# A minibinder on the strands and loops of a DUF1579 protein

The surface this binder covers, on a DUF1579 domain-containing protein, is a stretch of β-strands bordered by loops. Aliphatic and aromatic side chains share it with glycines, and charged residues lie around them.

Target sequence: MTWNNTNAQAQKRPSKPNLALKSLEVFIGEWDMEVSRASFLPNPSATVDGYATIEWLDKGAFLVIRQGEKHHPPFSTWIIGRDESTEIYKMLYFDSRGVSRIYDMSFHNGVWKIWRNNSGFSQHFTGKFSKDRKTISAQWEKSSDGKTWEHDFDLTYTRVK

Starting binder, a helical minibinder of 78 residues: MARMRNWPPERRERFEKLLKAYKAAMKKMERKDDDGDDDDDGLSVSSVVLSVLNLDPEEKRVLKEEYKKYKEEEEEEE

At the outset, binder helix 2 lies against the target loop carrying Phe40, Leu41 and Pro42. Helix 3 crosses the strands near target Val35, Phe75 and Phe153, and helix 4 reaches target Phe121 and Asp152. All structures and effects on binding described here come from a predictive model, not from experiments.

Each variant is compared with the working design, the best one so far, which is initially the starting binder. Edits always refer to the binder.

## Helix 3 and the start of helix 4

The first variant carries L50F. In helix 3, Leu50 rests on target Gly50, Gly68, Glu69 and Phe75. The edit is predicted to be neutral and is not kept. The phenylalanine holds those contacts and also reaches target Met33, Val35 and Asp49, while binder Glu59 loses its salt bridge to target Arg97. A ring evidently fits, though the wider contact brings no clear gain.

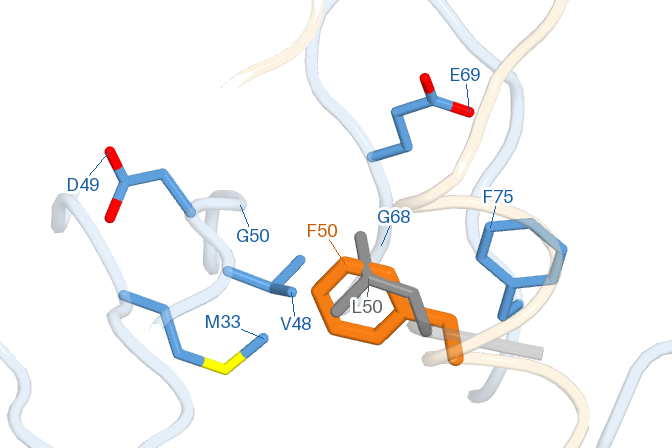
L50F, with the old side chain in gray, the new one in orange and target residues, including Met33, Gly50, Gly68 and Phe75, in blue. Only one of the repeated predictions is pictured each time, with dashes for its possible hydrogen bonds; the text counts only contacts that most of the models share.

K32S alters a loop lysine with no stable target contact, and E59W replaces the helix 4 glutamate paired with target Arg97. Predicted binding is unchanged, so the working design stays. Neither new residue settles against the target, and binder Met29 and Glu30 lose contact with the Leu41–Pro42 loop segment. The salt bridge appears dispensable, as exposed ion pairs often are.

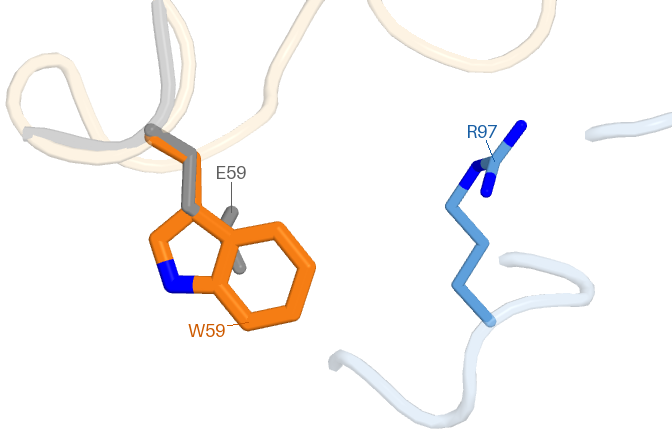
E59W beside target Arg97.

P57V changes a proline at the start of helix 4 that leans on target Phe121. This variant ranks higher and becomes the working design. Valine retains Phe121 and adds target Lys142, so its branched side chain probably covers more of this nonpolar patch. Freeing the backbone from the proline ring may also contribute.

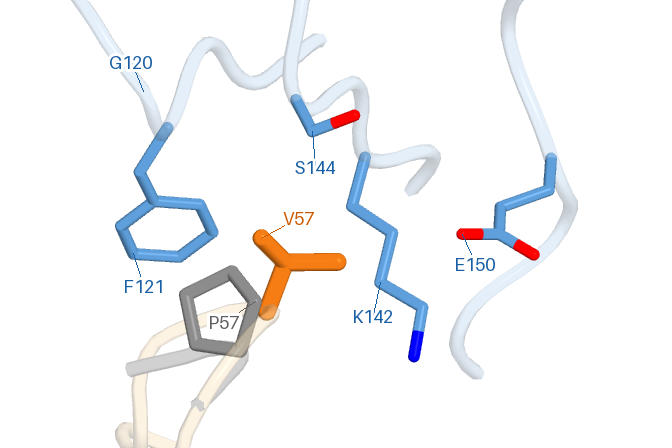
P57V among target Phe121, Lys142 and Ser144.

## Helix 2 and the strand-facing side of helix 3

In helix 2, M29I and E30R replace a methionine touching target Leu41 and Pro42 and a glutamate touching Pro42. By the model, the variant is far less likely to bind, and it is discarded. The binder can no longer be placed reliably, leaving no contacts to interpret. A β-branched residue in a helix or a reversed charge could be responsible, but the two cannot be separated.

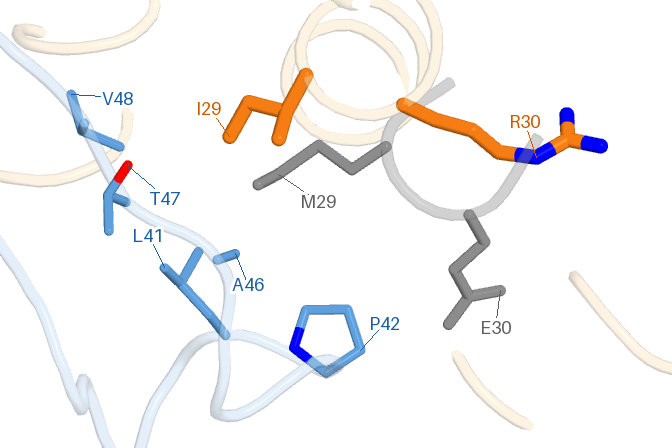
M29I and E30R near target Leu41, Pro42 and Val48.

S47Y and V52F both introduce aromatic rings into helix 3, where Ser47 grazes target Glu69 and Phe75 and Val52 sits against target Phe40. Predicted binding is sharply reduced, and the pair is dropped. Again the model finds no dependable arrangement of the complex. Either ring may be too large for the space between helix and target.

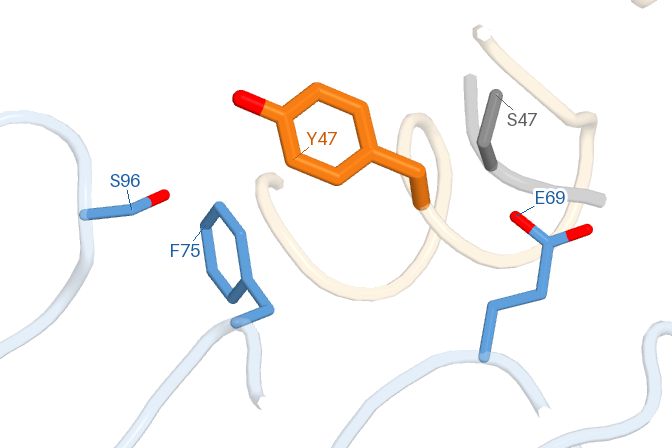
S47Y near target Glu69, Phe75 and Ser96.

L50F now returns in the design carrying Val57, where Leu50 contacts target Gly68, Glu69 and Phe75. This time it is predicted to be beneficial and joins the working design. The ring spreads over target Met33, Val48, Asp49, Gly50, Gly68 and Glu69. Binder Ser46 gains a hydrogen bond to Glu69, and the Glu59 salt bridge disappears.

Because glycines have no side chain, the target's strands plausibly offer a shallow hollow suited to a flat ring. The contacts do not explain why the same edit was neutral earlier, so its benefit may depend on the surrounding design.

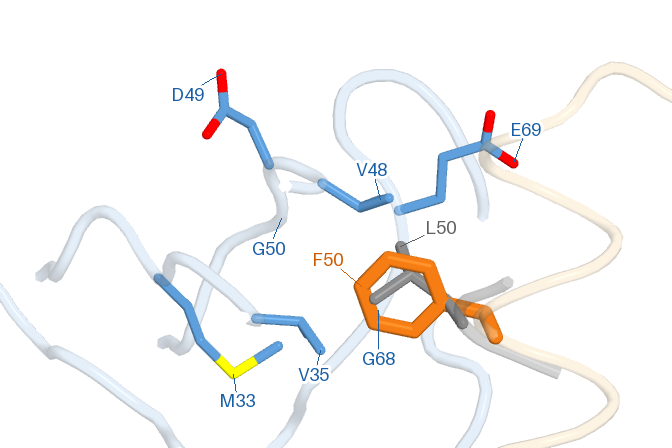
L50F over target Met33, Val48, Gly50 and Gly68.

M29G removes a side chain touching target Leu41 and Ala46, while L53T shortens one lying against target Val35, Phe40 and Phe153. The result is a poorer predicted binder and is set aside. Gly29 makes no lasting contact, and Thr53 keeps both phenylalanines but loses Val35. Glycine may loosen helix 2, or the threonine hydroxyl may suit its nonpolar surroundings poorly.

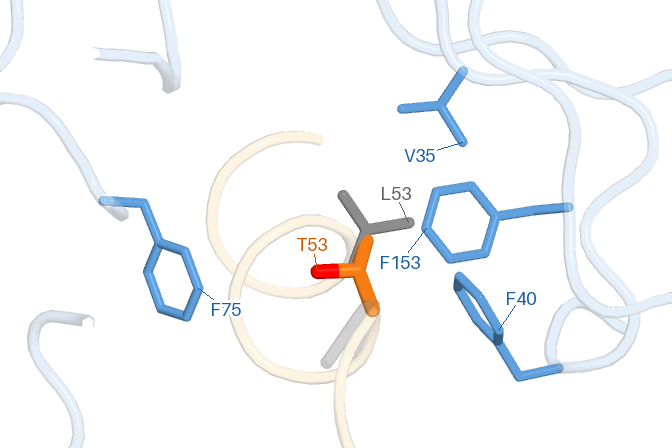
L53T facing target Val35, Phe40 and Phe153.

## The loops flanking helix 3, and positions beside them

S44P replaces a loop serine that hydrogen-bonds to target Glu69, and E59L replaces a glutamate now only brushing target Arg97. The variant ranks lower and is not retained. Pro44 makes only glancing contact with Glu69, and Leu59 has no regular partner. Proline cannot donate a hydrogen bond, which is the likelier cause since Glu59 has already proved replaceable, although neither edit is tested alone.

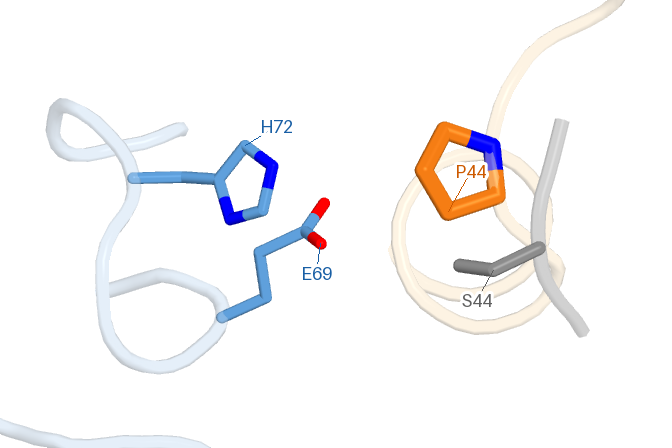
S44P next to target Glu69 and His72.

In the loop after helix 3, L55V trims a leucine that skims target Arg97, Arg101 and Phe121. Predicted binding stays about level, and the leucine remains. Valine is just as loosely engaged, with Arg97 and Phe121, suggesting that this position contributes little.

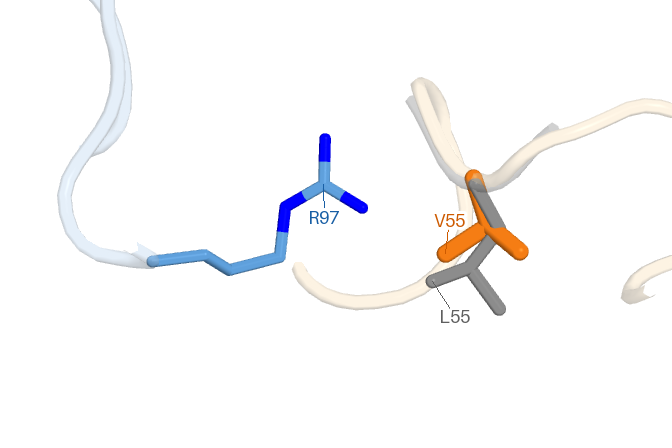
L55V alongside target Arg97.

L55F enlarges that same lightly engaged leucine, together with V49S at a helix 3 valine contacting target Phe40 and Val48. The combination is predicted to be deleterious and is left behind. Ser49 keeps both neighbors and Phe55 lies against Arg97, but binder Ser44 loses its hydrogen bond to Glu69 and binder Lys60 slips off Phe40. A hydroxyl between nonpolar residues is a plausible liability, though the new ring could also shift the binder.

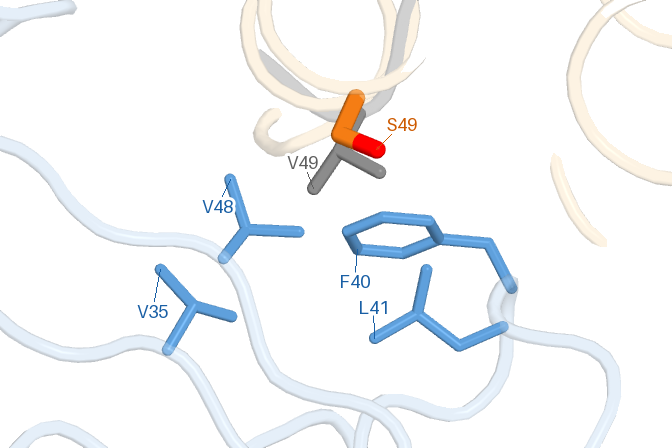
V49S among target Val35, Phe40, Leu41 and Val48.

## The end of helix 3 and its neighbors

L53A and N54A shorten adjacent side chains. Leu53 contacts target Val35, Phe40 and Phe153. Asn54 hydrogen-bonds to target Tyr93, and its backbone bonds to target Arg97 and Arg101. Predicted binding is improved, and both edits enter the working design.

Ala53 still meets both phenylalanines. Ala54 gives up Tyr93, touches target Phe75 and preserves the backbone bonds to the arginines. Small, helix-favoring residues may let this turn sit more comfortably, even though binder Ser46 loses its hydrogen bond to Glu69. This variant alone cannot apportion the gain.

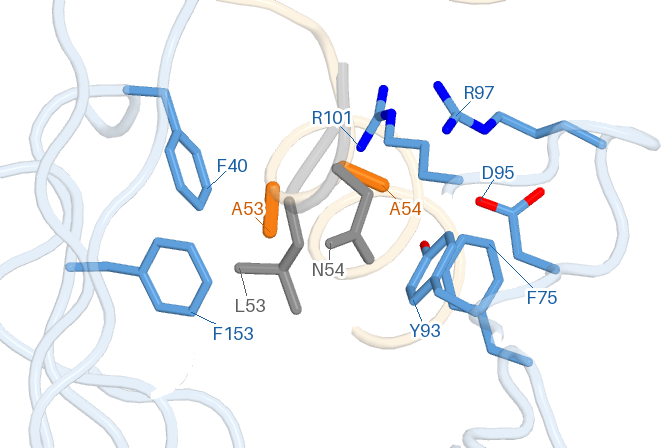
L53A and N54A near target Phe40, Phe75, Tyr93, Arg97, Arg101 and Phe153.

One turn earlier, S51N lengthens a serine with only fleeting contact to target Phe75 and Arg97. The model rates the edit as neutral, so it is not adopted. Asparagine lies more firmly against Phe75 but forms no hydrogen bond to the target, which may be why it adds nothing.

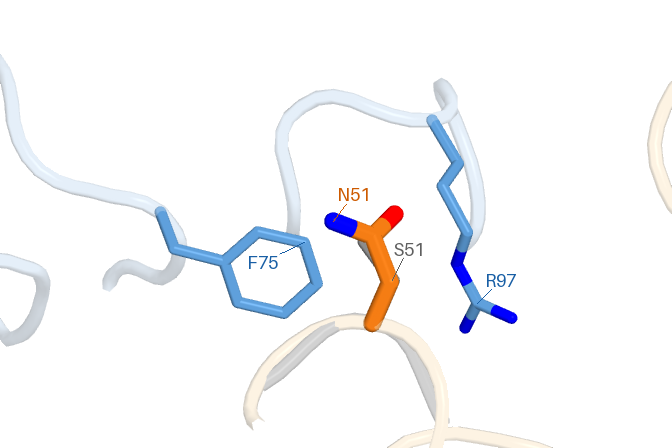
S51N beside target Phe75 and Arg97.

## The rim at target Glu69 and Pro42

S44T and S46A surround target Glu69, which accepts a hydrogen bond from Ser44 and touches Ser46. The variant ranks about the same, and both serines stay. Thr44 preserves the bond and Ala46 the contact, consistent with a hydroxyl being useful at position 44 and optional at 46.

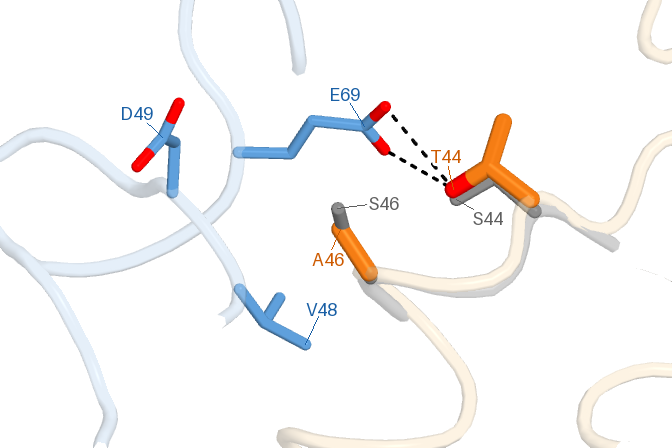
S44T and S46A near target Val48, Asp49 and Glu69.

M26E puts a charge in helix 2, where methionine covers target Leu41 and Pro42. Predicted binding is essentially unaffected, and the edit is not carried forward. Glutamate keeps Pro42 and loses Leu41. This edge is probably open enough for the carboxylate to remain in water.

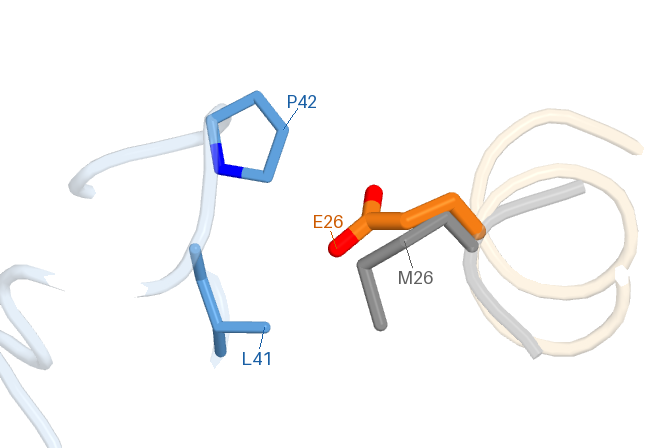
M26E against target Leu41 and Pro42.

## Around the target's aromatic side chains

M29L changes a methionine that now just grazes target Ala46, Thr47 and Val48. Alongside it, A54Y enlarges the alanine next to target Phe75. The variant is neither a better nor a poorer predicted binder, and the working design stands.

Leu29 has no persistent contact. Tyr54 reaches target Phe75, Trp78, Tyr93, Trp140 and Phe153, hydrogen-bonds to Trp140 and retains the backbone bonds to the arginines. There is apparently room for a ring, but the contacts do not explain why filling it yields no net gain.

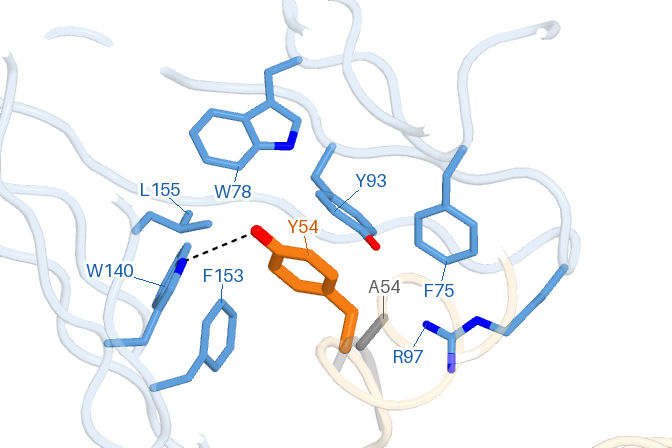
A54Y among target Phe75, Trp78, Tyr93, Trp140 and Phe153.

F50H alters the ring covering target Met33, Val35, Val48, Gly68, Glu69 and Phe75, while A53Y enlarges the alanine against target Phe40 and Phe153. This variant ranks far lower and is rejected. His50 loses Met33, Val35 and Val48, and Tyr53 extends to Val35. The more polar histidine may serve the hydrophobic hollow badly, tyrosine may crowd the interface, or both.

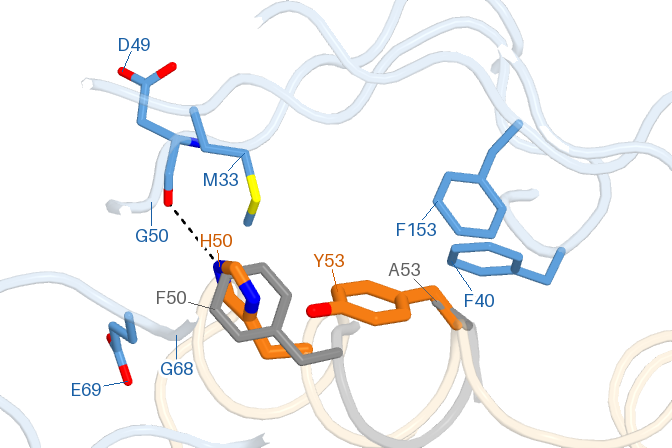
F50H and A53Y with target Met33, Phe40, Gly50, Gly68 and Phe153.

A53L alone restores the original leucine where alanine meets target Phe40 and Phe153. By the model it is less likely to bind, so alanine stays. Leucine touches the same residues, apparently adding bulk without new partners. This isolates a preference for alanine at position 53, at least when position 54 is also alanine.

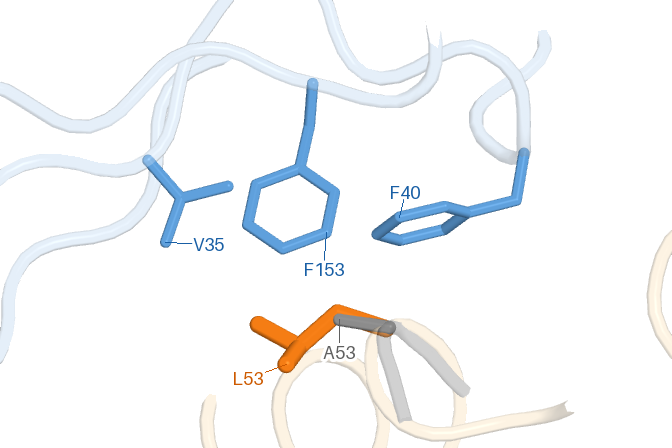
A53L near target Val35, Phe40 and Phe153.

S47W replaces a serine lightly touching target Glu69, and A53Y again places tyrosine where alanine meets target Phe40 and Phe153. The pair is predicted to be strongly deleterious and is not kept. The model cannot settle on a bound position. Crowding is a reasonable inference, since every variant with a ring at 47 or 53 fares much worse, although each also carries another edit.

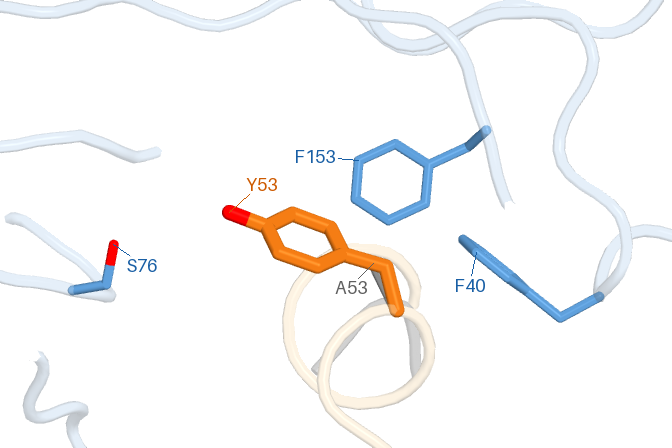
A53Y near target Phe40, Ser76 and Phe153.

## The resulting interface

The best design overall carries L50F, L53A, N54A and P57V. It ranks far higher than the starting binder, and its interface is predicted with confidence.

Final binder sequence: MARMRNWPPERRERFEKLLKAYKAAMKKMERKDDDGDDDDDGLSVSSVVFSVAALDVEEKRVLKEEYKKYKEEEEEEE

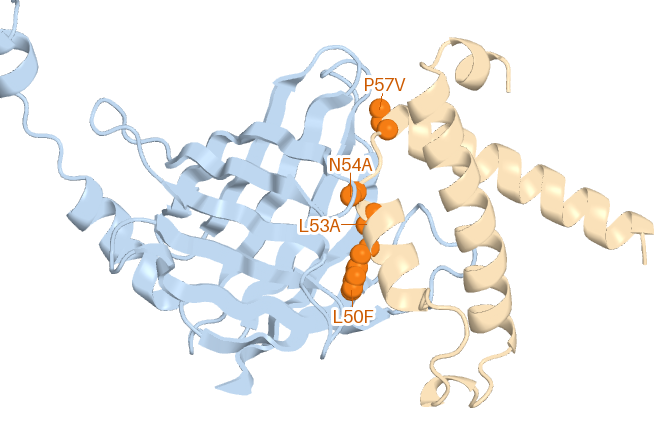
The whole final complex, with the target in pale blue, the binder in pale orange and side chains that differ from the start as orange spheres.

The predictions favor a binder whose helix 3 fits closely across the strands. That means phenylalanine at 50, over target Met33, Val35, Val48 and Gly68, and alanine at 53, against target Phe40 and Phe153. Valines at 49 and 52 complete the nonpolar contact with Phe40. Position 54 bonds to target Arg97 and Arg101 through its backbone, and alanine suffices there.

Around this core, the model favors valine at 57 against target Phe121 and Lys142, and seems to prefer serine or threonine at 44 for target Glu69. Binder Tyr22 and Lys64 hydrogen-bond to the backbone of target Phe40 and Ser39, respectively, and binder Lys60 pairs with target Asp152, though no edit probes these. Positions 26, 46, 51 and 55 tolerate at least some change.

The clearest thing to avoid is added bulk at 53. On the less certain evidence of paired edits, the predictions also disfavor rings at 47 or 52, polar residues at 49, 50 or 53, proline at 44, glycine at 29, and isoleucine at 29 combined with arginine at 30.